# Side-chain swaps in a nanobody against a Variovorax substrate-binding protein

An arginine on a helix stands out in this site on the substrate-binding domain-containing protein from an unclassified Variovorax. The starting nanobody meets it with salt bridges, hydrogen bonds and aromatic packing. All structures and outcomes described here are computed predictions, and none has been measured.

Target sequence: MTTTIRGISSMASRTLLADLVEAFSKRSGVPVSFVSVGGVDAARRIDEGERFDLAVLDSKAIDKLIANGKLDGSGKADLFRSDVGVAVRVGAGQPNIATAEALRSAVLGADRIGYSTGPSGVELMALFEHWGIAAEVKGRLVQASPGVPVGTLLVSGAATLGFQQMSEMIGIQGIQLIGPMPPEARITTVFSAAPLAGGQQPAAVGDLIRFLASADATDAKRRHGMAAV

Starting nanobody: QVQLQESGGGLVQPGGSLRLSCAASGTDFSIYFMGWYRQAPGKERELVASIYGDDPLAYAESVEGRFTISRDNVKNTLYLQMNSLKPEDTAMYYCRDFFEESWGQGTQVTVSS

Predicted complex (target, then binder):
């Protein structure tokens, strides 16, 4: 007598959630299914009334949907965080990214700079403005389409230096993820869960959210390029 | 909080080898996403190698083919095997945990005849 929990999430958390829901379902006997799409798309679908039991999105999108009455704020939990990483194609020269100055120089020297449409891409552009290099690199920017990994641009050669949340680059064949941005230029997204308002399975959804936030989930988060919060 | 302690540095002749260790303590979780960095006198700190789980991700061009990053999940220890050492490899070497944003204190490697 169990009804499948239906969730919606951003692409950044897709593979992590797949592993975690498998583990949860195995221990609890409760089946869970997530639909993962671009984060802007996910937020829009919830805001337009599409039915799910919970959402897992960046924390700011969750807060906005709570404020709009679409998600239940009393059930909100921060789950994990993802940092923006820097990658190149396998076989390409690897710039030094150990300091903000080194990374700034690497960006200035790059032929084509790949980035995403999500909040991490917005923060990256703000960083380039802060560094005073935005005008200089403008003609070299290559933005991945929504839901498309920046690693795809690197493999094809459309970009030579790529920036995206590390969770979306780990496991892509043909790229080398060098590491996260230097501490002075760190770009971090916190991901949160919240039940949809008026849901029909509050106890089961609460159990799932508690598991996703628990210490038992930490190793899976790390395997998927995320840190616990 | 994870605490990182490097060891294994020292004085070595050109062409020699050293194995650096970075022992992690103060956490219940395995080290996972890690890097070795180095800083030579008068130079910027640079990333030497990075690893994700047991999979090396990247090596600096200057060390590729000579250095190998690895970890021992049981001992919760990161390694850097450095072969065919050159005077240019002289530096203070540091490990960094990318998830916990923690650094070790460093271990000196000096390559000279």
């Amino acid at each position: 007598m169990t009804t499948t929990i239906r969730g919606i999430s951003s692409m950044a958390s897709r593979t992590l959630l797949a592993d975690l829901v498998e583990a949860f379902s195995k221990r609890s006997g409760v089946p869970v299914s997530f639909v993962s799409v671009g984060g802007v798309d996910a937020a829009r679908r919830i805001d337009e009334g599409e039915r799910f039991d919970l959402a897992v999105l960046d924390s700011k999108a969750i807060d906005k949907l709570i404020a709009n009455g679409k998600l239940d704020g009393s059930g909100k939990a921060d789950l994990f965080r993802s940092d923006v990483g820097v990658a190149v194609r396998v076989g390409a020269g690897q710039p030094n990214i150990a300091t903000a100055e080194a990374l700034r120089s690497a960006v200035l020297g790059a032929d084509r700079i790949g980035y995403s449409t999500g909040p991490s891409g917005v923060e990256l552009m703000a960083l380039f403005e802060h560094w005073g290099i935005a005008a200089e690199v403008k003609g070299r920017l290559v933005q991945a389409s929504p839901g498309v990994p920046v690693g795809t641009l690197l493999v094809s050669g459309a970009a030579t230096l790529g920036f995206q949340q590390m969770s979306e680059m780990i496991g892509i064949q043909g790229i080398q993820l060098i590491g996260p941005m230097p501490p002075e230029a760190r770009i971090t997204t916190v991901f949160s869960a919240a039940p949809l308002a008026g849901g029909q399975q509050p106890a089961a959804v609460g159990d799932l959210i508690r598991f996703l936030a628990s210490a038992d989930a930490t190793d899976a988060k790390r395997r998927h390029g995320m840190a616990a919060v | 909080q994870v605490q990182l302690q490097e060891s294994g540095g020292g004085l070595v002749q050109p062409g020699g080898s050293l194995r650096l260790s970075c022992a992690a303590s103060g956490t219940d979780f395995s080290i996972y996403f890690m890097g070795w960095y180095r800083q030579a006198p008068g130079k910027e700190r640079e990333l030497v190698a990075s690893i994700y789980g047991d999979d090396p991700l990247a090596y600096a061009e200057s060390v590729e083919g000579r250095f190998t990053i690895s970890r021992d999940n049981v001992k919760n220890t990161l390694y850097l095997q450095m072969n065919s050492l050159k005077p240019e490899d002289t530096a203070m070497y540091y490990c960094r945990d990318f998830f916990e944003e923690s650094w070790g204190q460093g271990t000196q490697v000096t390559v000279s005849s």

Numbering runs sequentially along each chain and follows no antibody scheme. The arginine is target Arg222. Each candidate carries swaps in the parent, meaning the best binder so far.

## Valine in place of Ser50, tryptophan in place of Glu100

Binder Ser50, in CDR2, hydrogen-bonds to the backbone of target Ile178, while Glu100, in CDR3, forms a salt bridge with target Arg222. The candidate comes out far behind in the prediction and is dropped. It has no reliable docked position. Neither new side chain can reproduce the old polar contact, so either could be responsible.

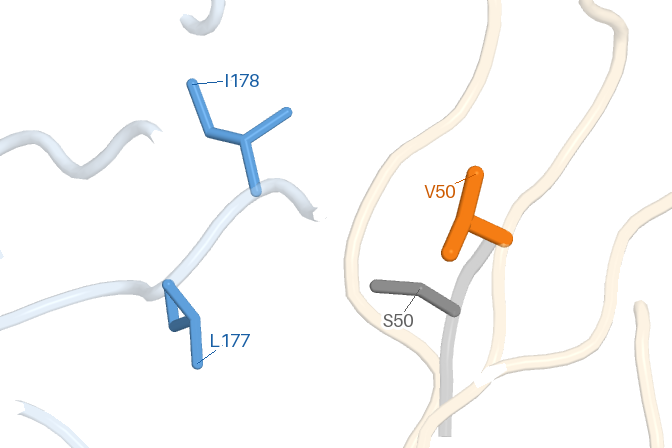
Valine (orange) in place of Ser50 (gray), with target Leu177 and Ile178 in blue. Throughout, dashed lines are the polar contacts of just the one model drawn; a bond that most other predictions lack is treated as absent in the text.

## Histidine in place of Tyr32, tyrosine in place of Leu57

Tyr32 in CDR1 rests against target Arg222 and Arg223, and Leu57 in CDR2 against target Leu177. The prediction puts this pair far behind, and the parent stays. With no dependable model of the complex, the cause is open: a smaller ring at 32 or extra bulk at 57 might disturb packing.

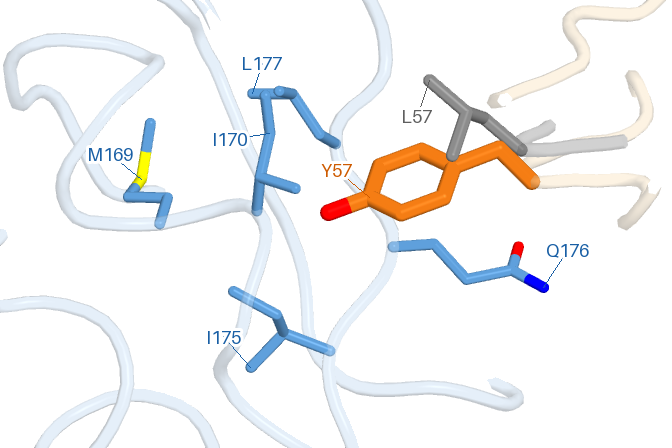
Tyrosine in place of Leu57, with target Ile170, Gln176 and Leu177.

## Aspartate in place of Ser30, proline in place of Phe98

The backbone of CDR1 Ser30 hydrogen-bonds to target Arg222, and CDR3 Phe98 lies against target Gly179 and Pro180. This candidate also falls far behind and is discarded. Its placement is uncertain. Proline removes an aromatic surface and constrains the loop, while aspartate may be repelled by target Asp219.

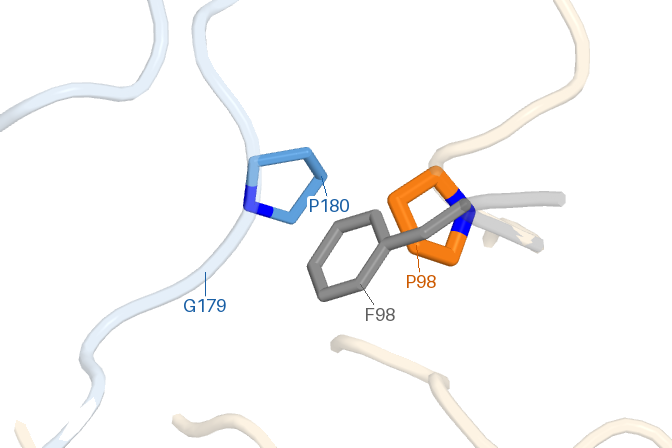
Proline in place of Phe98, with target Gly179 and Pro180.

## Histidine in place of Tyr52, aspartate in place of Glu101

CDR2 Tyr52 contacts target Ile170 and hydrogen-bonds to the target backbone at Arg222, Arg223 and Gly225. Binder Glu101, in CDR3, forms a salt bridge with target Arg186. The candidate comes out far ahead in the prediction and becomes the parent.

His52 retains the Ile170 contact and the bond to Arg222, and Asp101 retains the salt bridge. The nanobody shifts, so that framework Tyr37 bonds to the backbone of target Ile178, and framework Glu44 leaves the like-charged target Glu101 and bonds to target Asn96. The shorter side chains may allow better seating, though their contributions cannot be separated.

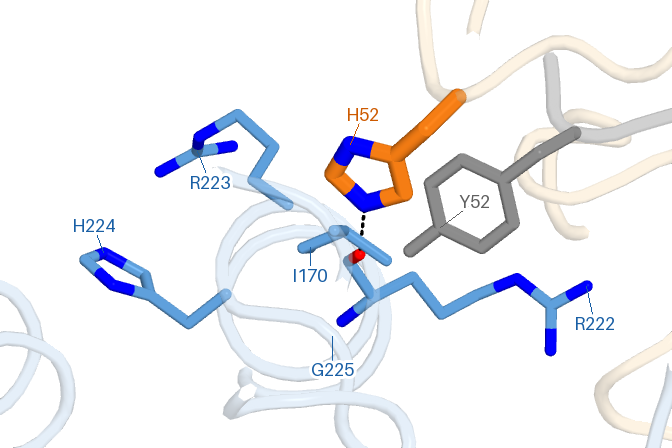
Histidine in place of Tyr52, with target Ile170, Arg222, Arg223 and Gly225.

## Phenylalanine in place of Tyr59

In the parent, CDR2 Tyr59 only grazes target Gln176. The candidate comes out about level and is not adopted. Phenylalanine makes the same marginal contact, suggesting that the hydroxyl contributes little.

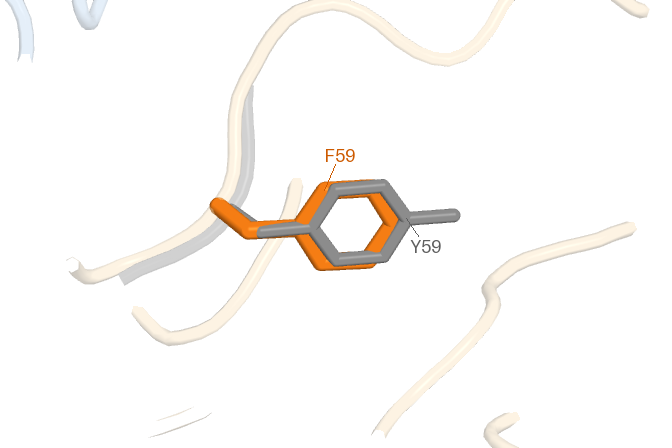
Phenylalanine in place of Tyr59, with no target residue near enough to draw.

## Leucine in place of His52

Binder His52 touches target Ile170 and Arg223 and bonds to the backbone of target Arg222. The prediction is roughly even, so histidine stays. Leucine keeps only the Ile170 contact. Binder Ser30 loses its bond to Arg222, and binder Glu100 moves its salt bridge from Arg222 to target Arg81. A hydrogen bond from position 52 appears dispensable.

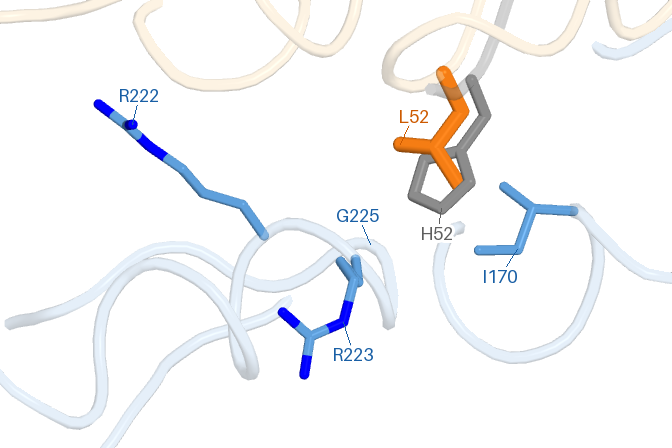
Leucine in place of His52, with target Ile170, Arg222 and Arg223.

## Leucine in place of Phe99

CDR3 Phe99 sits against target Arg222, Gly225, Met226 and Ala227, and its backbone bonds to target Arg81. This swap comes out ahead in the prediction and is carried forward. Leucine preserves these contacts except that with Ala227. The binder's Ser30 backbone gains a bond to target Asp219, and its His52 now bonds to the backbone of target Arg223 instead of Arg222. A smaller hydrophobic side chain may let the neighboring loops settle against the helix.

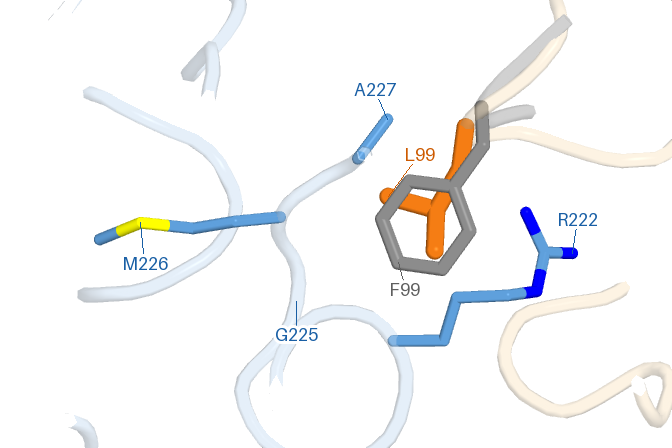
Leucine in place of Phe99, with target Arg222, Gly225, Met226 and Ala227.

## Tyrosine in place of Phe33, methionine in place of Leu99

CDR1 Phe33 covers target Met166, Ile170 and Leu177, while binder Leu99 meets target Arg222, Gly225 and Met226. Together the swaps land far behind, and neither is kept. Met99 reproduces leucine's contacts, but Tyr33 retains only Met166. The nanobody shifts and loses the framework hydrogen bonds from Tyr37 and Glu44. A hydroxyl on a nonpolar patch is a plausible cause, though this pair does not isolate it.

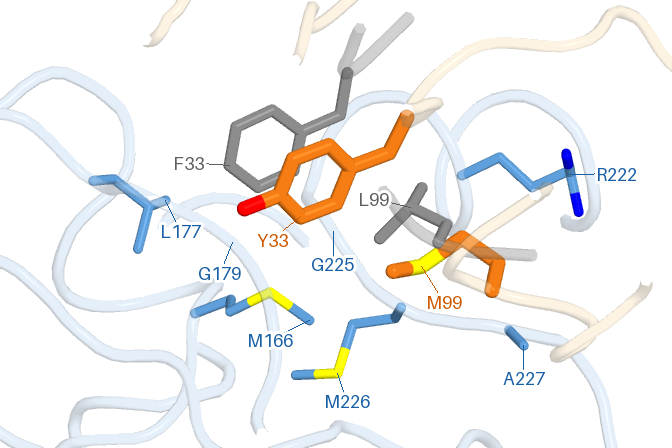
Tyrosine in place of Phe33 and methionine in place of Leu99, with target Met166, Leu177, Arg222 and Met226.

## Leucine in place of Phe29, lysine in place of Leu57

CDR1 Phe29 leans on target Thr218 and Arg222, and binder Leu57 now touches target Ile170. The candidate comes out behind, leaving the parent unchanged. Leu29 keeps the same partners, and Lys57 forms hydrogen bonds with the target backbone at Ile170 and Leu177. However, binder Ser30 loses its bond to target Asp219 and binder Tyr37 its bond to target Ile178, which may outweigh the gains.

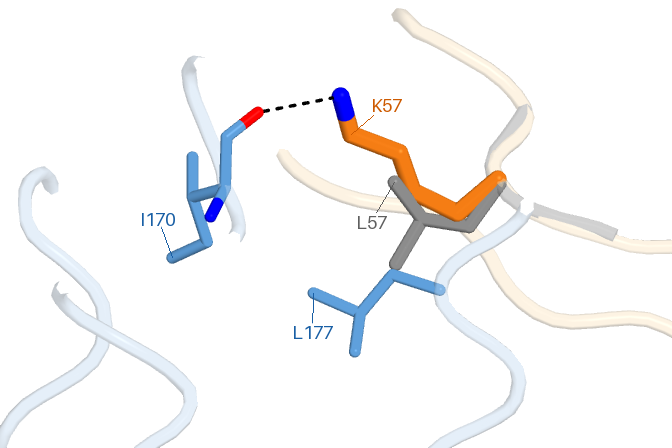
Lysine in place of Leu57, with target Ile170 and Leu177 and the old binder overlaid on the new pose.

## Glutamate in place of Ser30, threonine in place of Leu57

Binder Ser30 bonds through its backbone to target Asp219 and Arg222, and binder Leu57 contacts target Ile170. In the prediction this pair falls behind, and it is set aside. Glu30 loses the Asp219 bond, Thr57 engages target Leu177 instead of Ile170, and the nanobody moves, breaking its Tyr37 and Glu44 hydrogen bonds. Charge repulsion at 30 or reduced hydrophobic surface at 57 could explain the result.

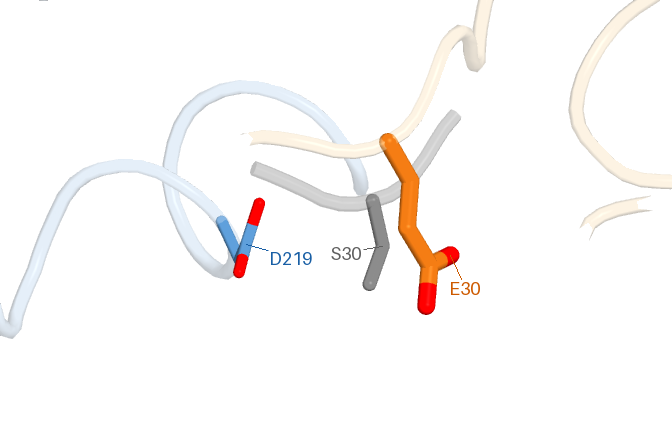
Glutamate in place of Ser30, with target Asp219.

## Tyrosine in place of Phe33

Binder Phe33, which contacts target Met166, Ile170 and Leu177, now changes alone. The candidate comes out far behind, and phenylalanine stays. Tyr33 loses Ile170, and the nanobody again shifts and gives up the same framework bonds. This swap is therefore enough for a large setback, probably because the nonpolar patch accommodates the added hydroxyl poorly.

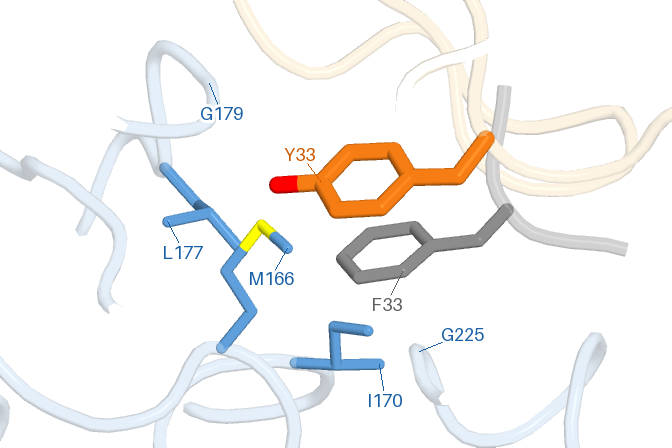
Tyrosine in place of Phe33, with target Met166, Ile170 and Leu177.

## Tryptophan in place of His52, tyrosine in place of Arg96

Binder His52 touches target Ile170 and bonds to the backbone of target Arg223, while CDR3 Arg96 rests on target Pro180. The prediction places the candidate far behind the parent, which is retained. Trp52 contacts target Ile170, His224 and Gly225 without the hydrogen bond, and Tyr96 bonds to target Arg186. In the altered pose, binder Phe33 loses target Ile170 and Leu177. The bulky indole may displace it, although the swap at 96 could also contribute.

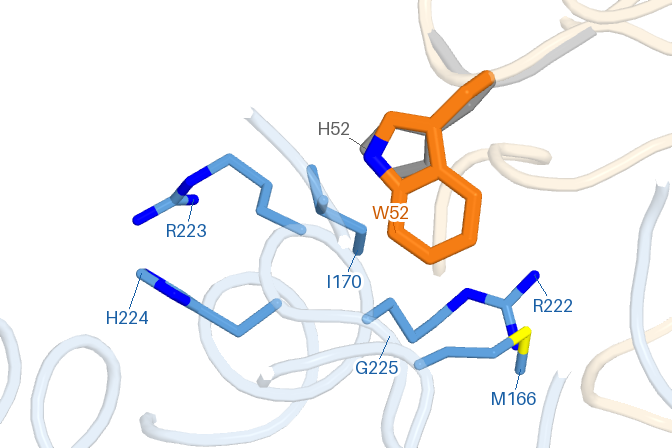
Tryptophan in place of His52, with target Ile170, Arg223, His224 and Gly225 and the old binder overlaid on the new pose.

## Asparagine in place of Asp101

Binder Asp101 touches target Pro180 and forms a salt bridge with target Arg186. The swap comes out behind and is not kept. Asparagine loses the bridge and only brushes Pro180. Since the side chains are similar in size, the missing charge is the likely reason.

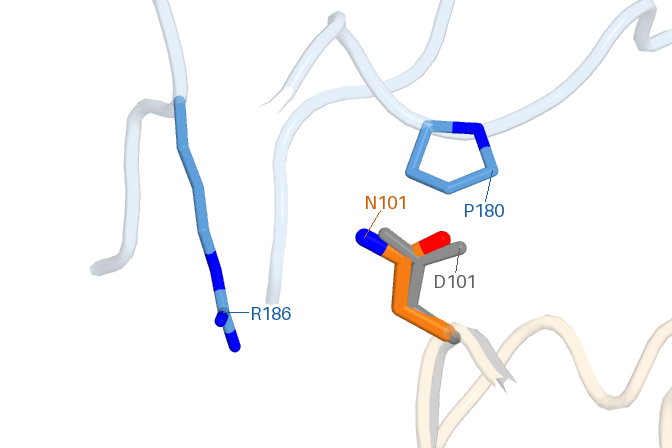
Asparagine in place of Asp101, with target Pro180 and Arg186.

## Lysine in place of Ser30, leucine in place of Phe33

The binder's Ser30 backbone bonds to target Asp219 and Arg222, and its Phe33 lies on target Met166, Ile170 and Leu177. This candidate comes out ahead in the prediction, and both swaps are kept. Leu33 holds the whole patch, while Lys30 retains only the Arg222 bond. Binder Tyr32 gains a hydrogen bond to Asp219, and binder Phe98 reaches target Ile178. A compact side chain at 33 or a positive charge near Asp219 may help, but neither is tested alone.

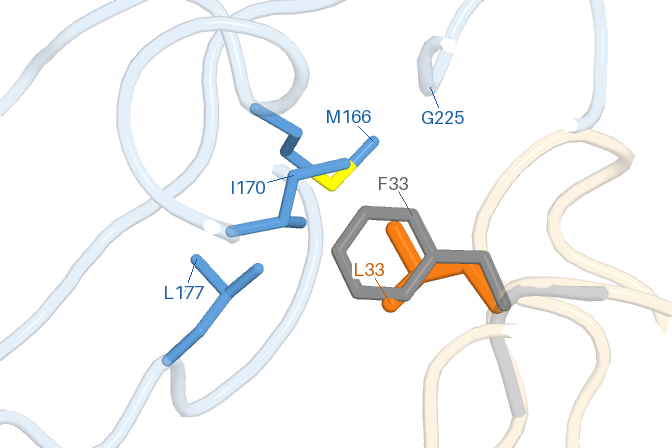
Leucine in place of Phe33, with target Met166, Ile170 and Leu177.

## The combined swaps: Lys30, Leu33, His52, Leu99 and Asp101

That candidate is the best overall. It comes out far ahead of the starting nanobody, with a confidently predicted interface.

Final nanobody: QVQLQESGGGLVQPGGSLRLSCAASGTDFKIYLMGWYRQAPGKERELVASIHGDDPLAYAESVEGRFTISRDNVKNTLYLQMNSLKPEDTAMYYCRDFLEDSWGQGTQVTVSS

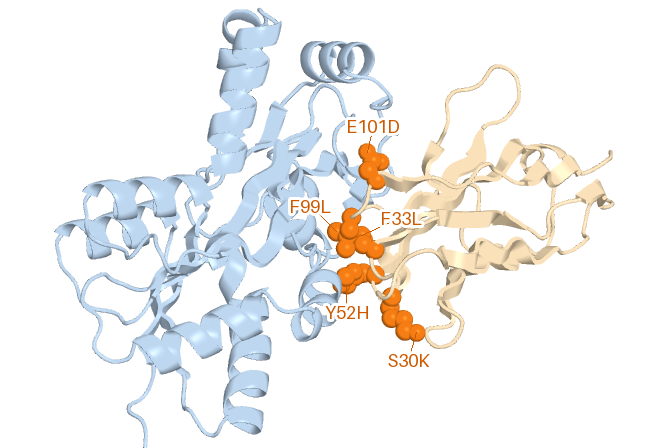
The final complex, with the target pale blue, the binder pale orange and the changed side chains as orange spheres.

The predictions favor an acidic CDR3 facing the target's arginines: Asp97 and Glu100 pair with Arg222, Glu100 also with Arg81, and Asp101 with Arg186. They favor nonpolar packing from binder Leu33 and Phe98 around target Met166 and Leu177, and leucine over phenylalanine at binder position 99. A medium-sized histidine or leucine suits binder position 52, beside target Ile170. Binder Phe29 and Tyr32 cover the helix bearing Arg222, and framework hydrogen bonds from Tyr37 and Glu44 accompany the favored pose.

The clearest things to avoid in the binder are tyrosine at 33 and loss of the negative charge at 101. On the weaker evidence of paired swaps, the predictions also disfavor acidic residues at 30, tryptophan at 52, proline at 98 and the replacements tried for Ser50, Leu57 and Glu100.